The target is a DUF1890 domain-containing protein from Euryarchaeota. Its binding site combines a strand, the loop leading into it and parts of two helices. The binder is a 123-residue nanobody.

Target sequence: MAEGQTPQPKTALLVLGCPQVPVQTSIALYLINRLKKAGISPVVAGNKAANTLLVVADQDRHYLGEVIDLDRAIGLITDGKRTFDLCFVFIHNDAGVSYAATMGAISKAKLYGLVYGEHFEEQAKKIDFPCTVVAAKAVHNPLPLKKAIDEVAPWAA

Starting nanobody: EVQLVESGGGLVKPGGSLRLSCAASGFSFSIYTMAWFRQAPGKEREFVSAITKGGTTLYADSVKGRFTISRDNAKNSLYLQMNSLRAEDTAVYYCARSNVNVPSDDENGYLYWGQGTLVTVSS

A model of the two together, with the target as the first chain:
Amino acid sequence: MAEGQTPQPKTALLVLGCPQVPVQTSIALYLINRLKKAGISPVVAGNKAANTLLVVADQDRHYLGEVIDLDRAIGLITDGKRTFDLCFVFIHNDAGVSYAATMGAISKAKLYGLVYGEHFEEQAKKIDFPCTVVAAKAVHNPLPLKKAIDEVAPWAA
Amino acid sequence: EVQLVESGGGLVKPGGSLRLSCAASGFSFSIYTMAWFRQAPGKEREFVSAITKGGTTLYADSVKGRFTISRDNAKNSLYLQMNSLRAEDTAVYYCARSNVNVPSDDENGYLYWGQGTLVTVSS
């Protein structure tokens, strides 16, 4: 490990809004798996629907670690009680863009905007703050978004 | 698959002009920051210019006032207008794409590169 490239990221926040676009849950679990294999502790901050889908999909917690309500997580970060090295925001609508802007404003984490869905280009155009944009149409087929994530992933050497 | 193909290079006399083009395919061109880099024989690759999706530009000091970066999102194309060319501008010019939505001179922020087009400035 090179001394001049520290710090290595240790924690990541995944921000999930409404799970209306089908790939959200599967890509979240994929990302959790990859982060854990890279030695990065993932925390999910989702609304009730997003968190419920993840918990049901992973009842034995083989991948999931800590799961927090999204509004609670924002409060903890704003109050300085939680910090993260990485932040991945799941974006398929205007609310997702707003969460990404909020995270950029309240956190020092390296910010990734994962932009997907039928109208992903329009959502990506609205990101006008510093952000690593990972974008693919990815409505029902998760593979284009998985590939885009793999190309920019912090776990790649 | 992401592809970037440069064209427009050639031989030109000092003081002349060239316009480089980069044709992009396999991705949504309009949402990414694009850049030009160059590599002269025996030297490390260096930044030339970048342009964000919104048109914000950055230029290396050595080319300010002489080079103009532009993009045409309808044609999925990036351009570099090079005026007042000097022998020191002789290099292979590369088109590159970044996922970071601010302009950057850091080569390590560009994950996708073209094959390059040669510009020779010589009398």

The structures and binding outcomes here are all predictions, with no experimental measurements behind them. Numbering runs sequentially along each chain, not by an antibody scheme. Each variant edits the working design, the best nanobody so far, and is compared with it.

## Variant 1

Would I regret ordering arginine in place of Ser28 and histidine in place of Tyr32?

Result: Probably; predicted binding gets worse. In the binder's CDR1 loop, Ser28 hydrogen-bonds to target Glu121, while Tyr32 only grazes target Val133 and Ala135. The variant has no reliable modelled pose. Arginine may be too long here despite its complementary charge, but either edit could be responsible.

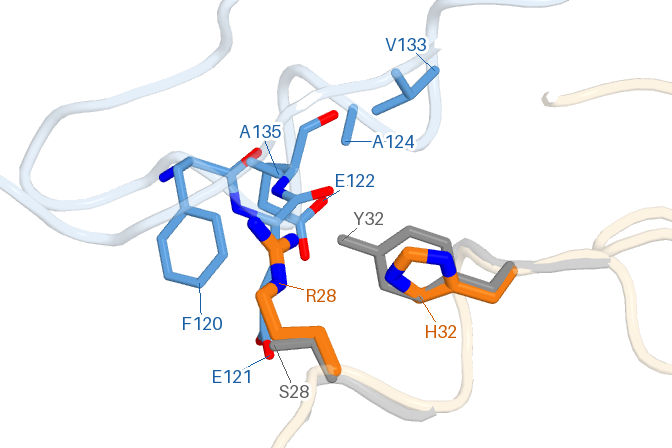
Arginine in place of Ser28 and histidine in place of Tyr32, overlaid on the earlier pose near target Glu121 and Val133 (old side chains gray, new orange, target blue). The close-ups each come from a single predicted structure, whose polar contacts are dashed; only those that persist from model to model count as bonds in the text.

## Variant 2

Does tryptophan in place of Val100 make a worse binder than the working design?

Result: No, it is predicted to be better. In CDR3, valine scarcely reaches target Cys131 and Thr132. Tryptophan packs against both and against target Pro130, which binder Asn101 now also touches. The broad ring probably covers surface that valine leaves exposed. This edit is carried forward.

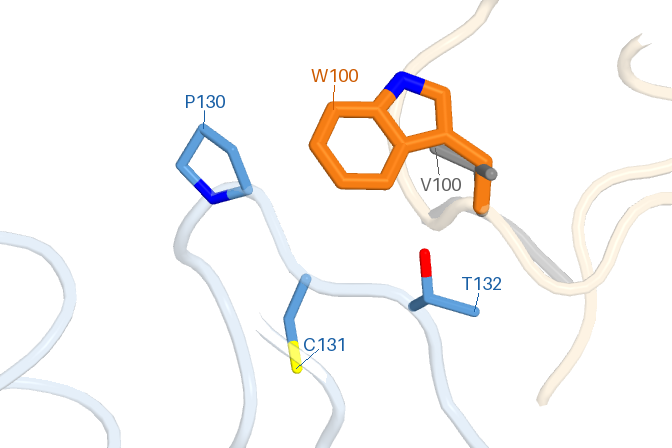
Tryptophan in place of Val100, beside target Pro130, Cys131 and Thr132.

## Variant 3

Which way does affinity move with threonine in place of Ser28 and glutamine in place of Asn99?

Result: Sharply downward, by prediction. Binder Asn99 hydrogen-bonds to the backbone of target Val133 and rests against target Val152; binder Ser28 engages target Glu121. Both edits are conservative, yet no dependable pose remains, suggesting a tight fit at one or both positions.

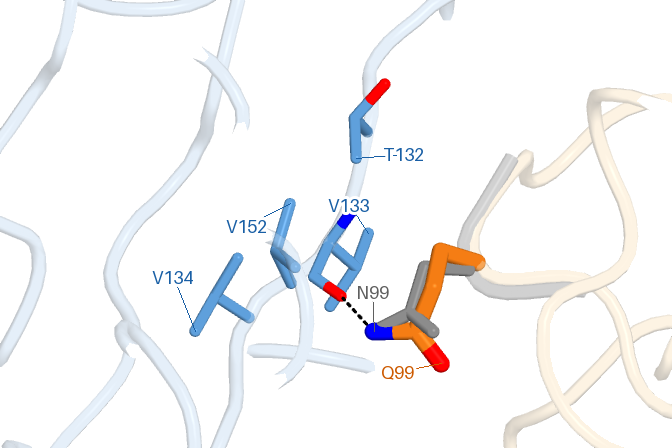
Glutamine in place of Asn99, near target Val133 and Val152.

## Variant 4

What verdict does tyrosine in place of Ser30 earn?

Result: Unfavorable; computed binding goes down. This CDR1 serine only brushes target Lys125. Tyrosine gains a hydrogen bond and packing with target Glu121, but binder Ile31 loses its packing against target Lys125. That loss may outweigh the gain.

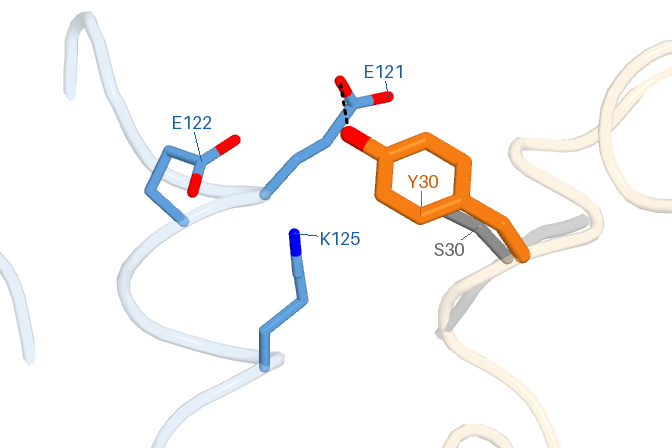
Tyrosine in place of Ser30, near target Glu121 and Lys125.

## Variant 5

Would I regret ordering leucine in place of Ile31 and aspartate in place of Asn101?

Result: Probably; modelled binding gets far worse. Binder Ile31 lies against target Ala124 and Lys125, and binder Asn101 hydrogen-bonds to the target backbone at Ile127, Phe129 and Cys131. The variant cannot be placed confidently. Aspartate lacks asparagine's side-chain hydrogen-bond donor, a plausible cause, though leucine's different branching may contribute.

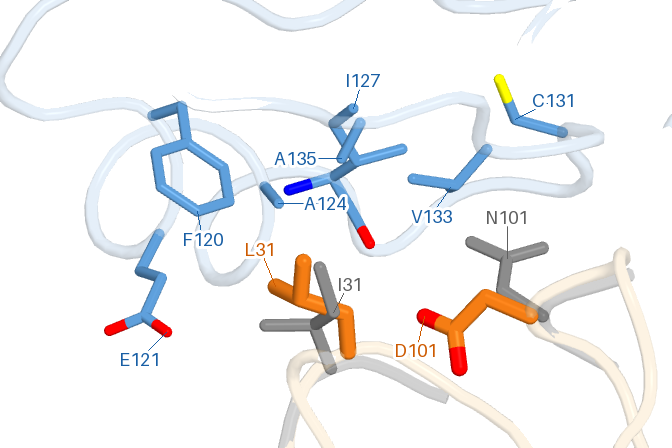
Leucine in place of Ile31 and aspartate in place of Asn101, overlaid on the earlier pose near target Ala124, Ile127 and Cys131.

## Variant 6

Do tyrosine in place of Ile31 and methionine in place of Trp100 make a worse binder?

Result: Yes, it is predicted to be far worse. The edits alter packing residues at both the target's Ala124 helix and its Pro130 to Thr132 stretch, and no clear pose emerges. Tyrosine may crowd the helix, or methionine may cover less surface.

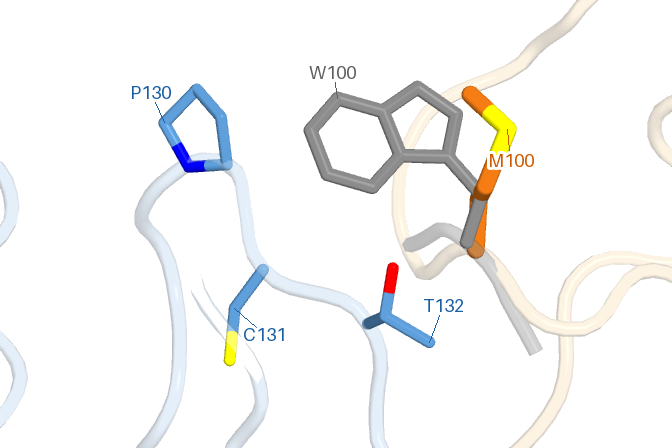
Methionine in place of Trp100, overlaid on the earlier pose near target Pro130, Cys131 and Thr132.

## Variant 7

Which direction does affinity take with valine in place of Asn101?

Result: Steeply downward, as computed. This edit alone leaves the pose uncertain. Valine's side chain cannot hydrogen-bond, so the likely cause is the loss of asparagine's bonds to the target loop's backbone.

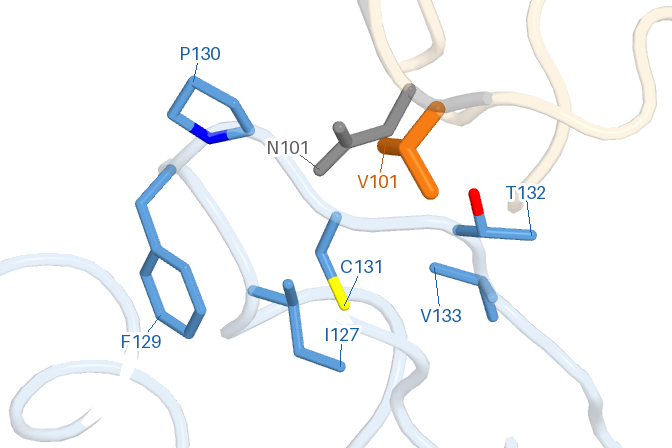
Valine in place of Asn101, overlaid on the earlier pose near target Ile127, Phe129 and Cys131.

## Variant 8

What is the verdict on arginine in place of both Ser28 and Tyr32?

Result: Unfavorable; expected binding falls a long way. The serine bonded to target Glu121 and the tyrosine skimming the target strand are gone, and no reliable pose forms. Two long, charged side chains may be hard to accommodate, even near target glutamates.

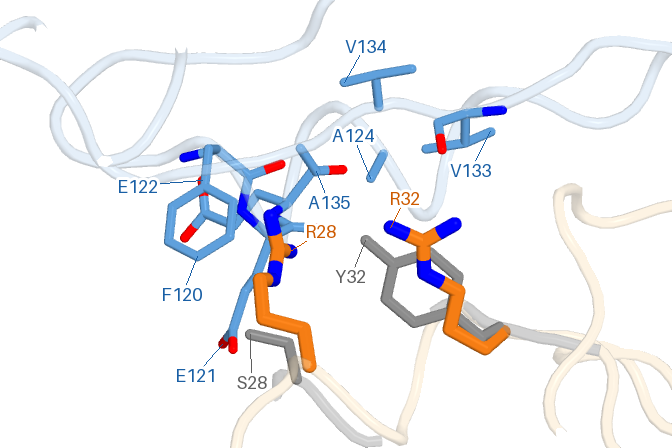
Arginine in place of Ser28 and Tyr32, overlaid on the earlier pose near target Glu121, Glu122 and Val133.

## Variant 9

Would I regret ordering proline in place of Asn108 and leucine in place of Gly109?

Result: No, predicted binding improves. Binder Asn108 only grazes target Glu3, and neither Gly109 nor the new residues touch the target steadily, so contacts do not explain the gain. Adding proline and removing glycine might stiffen CDR3. Both edits join the working design.

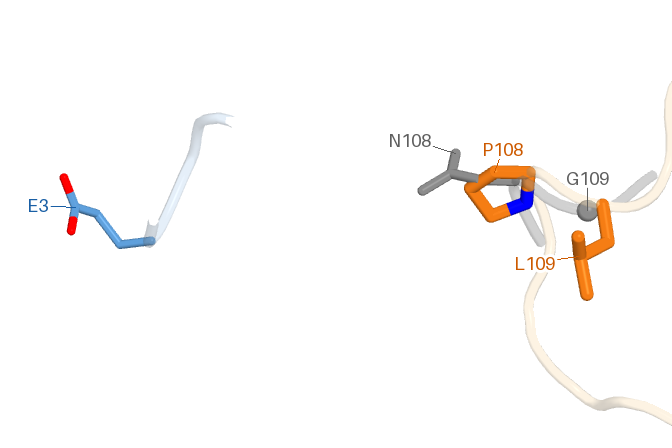
Proline in place of Asn108 and leucine in place of Gly109, with target Glu3.

## Variant 10

Is binding worse with asparagine in place of Thr52 and arginine in place of Tyr112?

Result: No, it is modelled as better. Binder Tyr112 hydrogen-bonds and packs with target Glu151; arginine makes a salt bridge there instead, while binder Leu111 loses its packing against target Val152. Binder position 52, in CDR2, has no lasting target contact before or after. Charge pairing is the likelier explanation, though neither edit is tested alone. Both are kept.

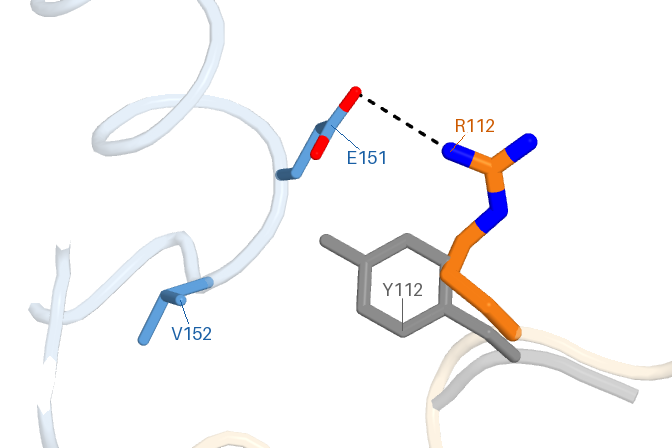
Arginine in place of Tyr112, near target Glu151 and Val152.

## Variant 11

Where does affinity go with arginine in place of Ser28 and glutamine in place of Asn99?

Result: Far downward, in the prediction. The original residues hydrogen-bond to target Glu121 and Val133, respectively, whereas the variant has no trustworthy pose. Both replacements are longer and may upset that spacing.

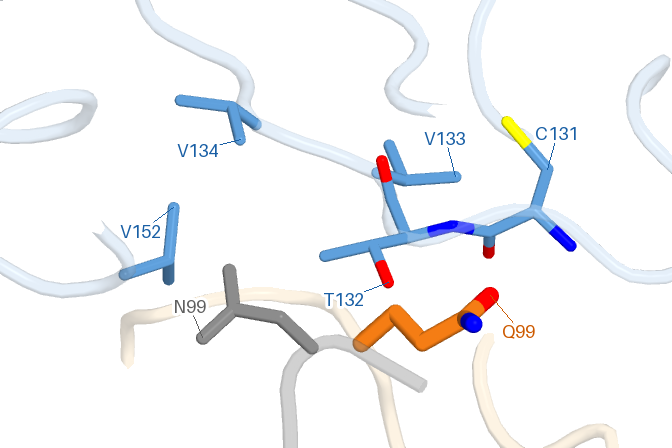
Glutamine in place of Asn99, near target Thr132, Val133 and Val152.

## Variant 12

How would you judge isoleucine in place of both Asn99 and Trp100?

Result: Unfavorably; computed binding drops steeply. The edits remove an amide beside target Val133 and a ring against target Pro130 to Thr132, leaving the pose unresolved. Hydrophobic bulk alone seems insufficient along this strand.

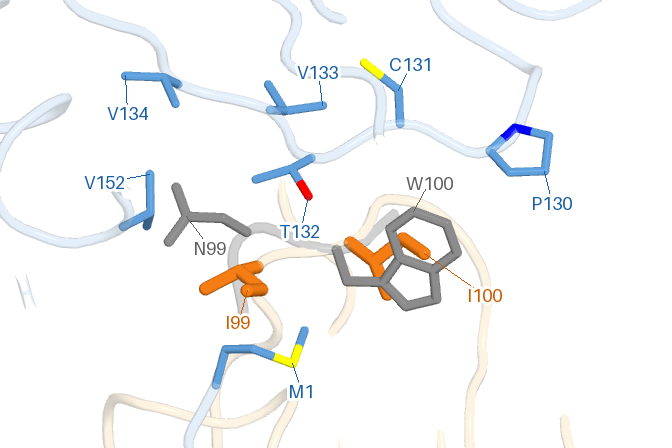
Isoleucine in place of Asn99 and Trp100, near target Pro130, Thr132 and Val133.

## Variant 13

Would I regret ordering phenylalanine in place of Trp100 and arginine in place of Asn101?

Result: Probably; expected binding gets much worse. Both original residues touch target Pro130 and Cys131, and no convincing pose survives their replacement. Arginine is probably too long to reproduce asparagine's bonds, and the smaller ring may also cost packing.

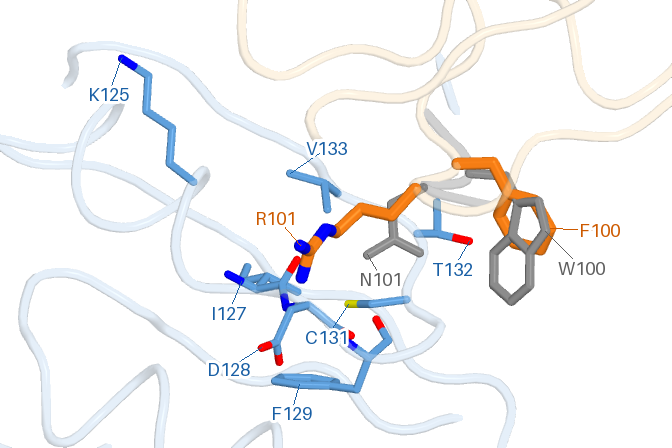
Phenylalanine in place of Trp100 and arginine in place of Asn101, overlaid on the earlier pose near target Ile127, Phe129 and Cys131.

## Variant 14

Does isoleucine in place of Asn101 make a worse binder than the working design?

Result: Yes, far worse by prediction. As with valine, the binder cannot be positioned reliably. Isoleucine might pack against target Pro130, but its side chain offers the surrounding backbone no hydrogen bonds.

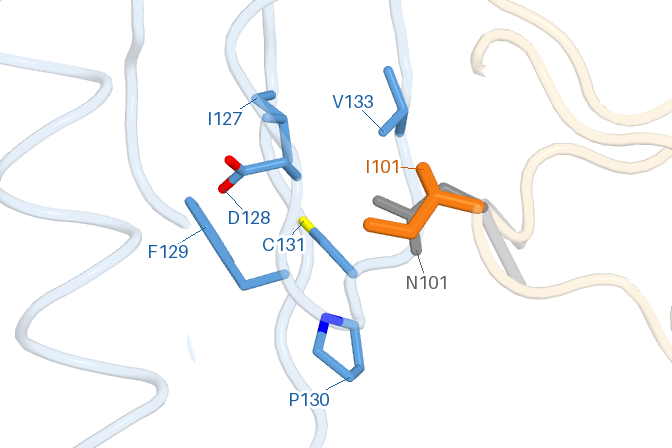
Isoleucine in place of Asn101, overlaid on the earlier pose near target Ile127, Pro130 and Cys131.

## Variant 15

Which way does affinity move with aspartate in place of Ser28 and asparagine in place of Ile31?

Result: Sharply downward, as modelled, with no dependable pose. Aspartate may repel target Glu121, serine's hydrogen-bond partner, and polar asparagine may poorly replace isoleucine against target Ala124 and Lys125. Their effects cannot be separated.

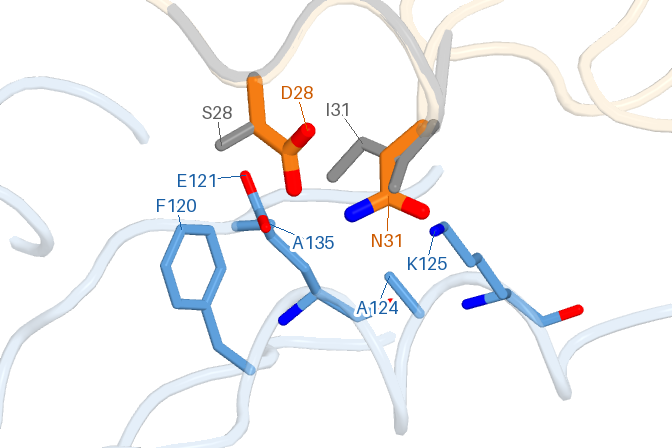
Aspartate in place of Ser28 and asparagine in place of Ile31, overlaid on the earlier pose near target Glu121, Ala124 and Lys125.

## What this target wants

The best design is variant 10, which carries Asn52, Trp100, Pro108, Leu109 and Arg112. It is predicted to bind far better than the start, with moderate confidence in the modelled interface.

Final nanobody: EVQLVESGGGLVKPGGSLRLSCAASGFSFSIYTMAWFRQAPGKEREFVSAINKGGTTLYADSVKGRFTISRDNAKNSLYLQMNSLRAEDTAVYYCARSNWNVPSDDEPLYLRWGQGTLVTVSS

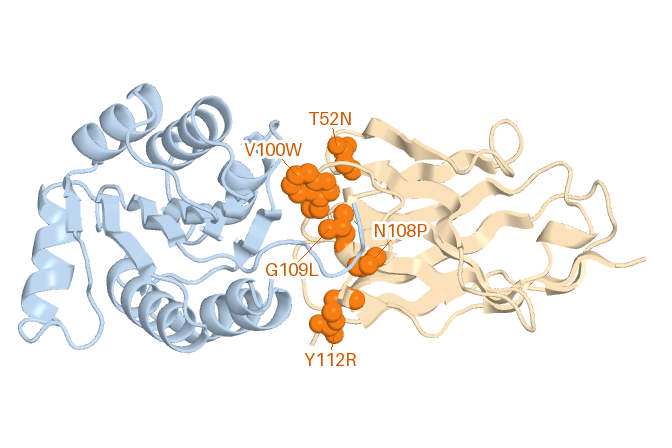
The final complex, target pale blue and binder pale orange, with side chains that differ from the start as orange spheres.

The predictions favor a CDR3 that hydrogen-bonds to the target's backbone through short amide residues, Asn99 and especially Asn101. Between them they favor a broad aromatic ring, Trp100, which shares target Pro130 with binder Val102. Positive charge appears to suit target Glu151, which forms salt bridges with binder Arg97 and Arg112. The binder's Pro108 and Leu109 are favored as a pair, despite making no steady contact.

Along the helix bearing target Glu121, the favored binder keeps small, polar Ser28 and hydrophobic Ile31, while its Lys53 reaches target Lys125 and the backbone of target Ile127.

The predictions argue against valine or isoleucine at binder position 101 and tyrosine at 30. They also discourage replacing binder Ser28, Ile31, Tyr32, Asn99 or Trp100, or putting a charge at 101, though that evidence comes from paired edits.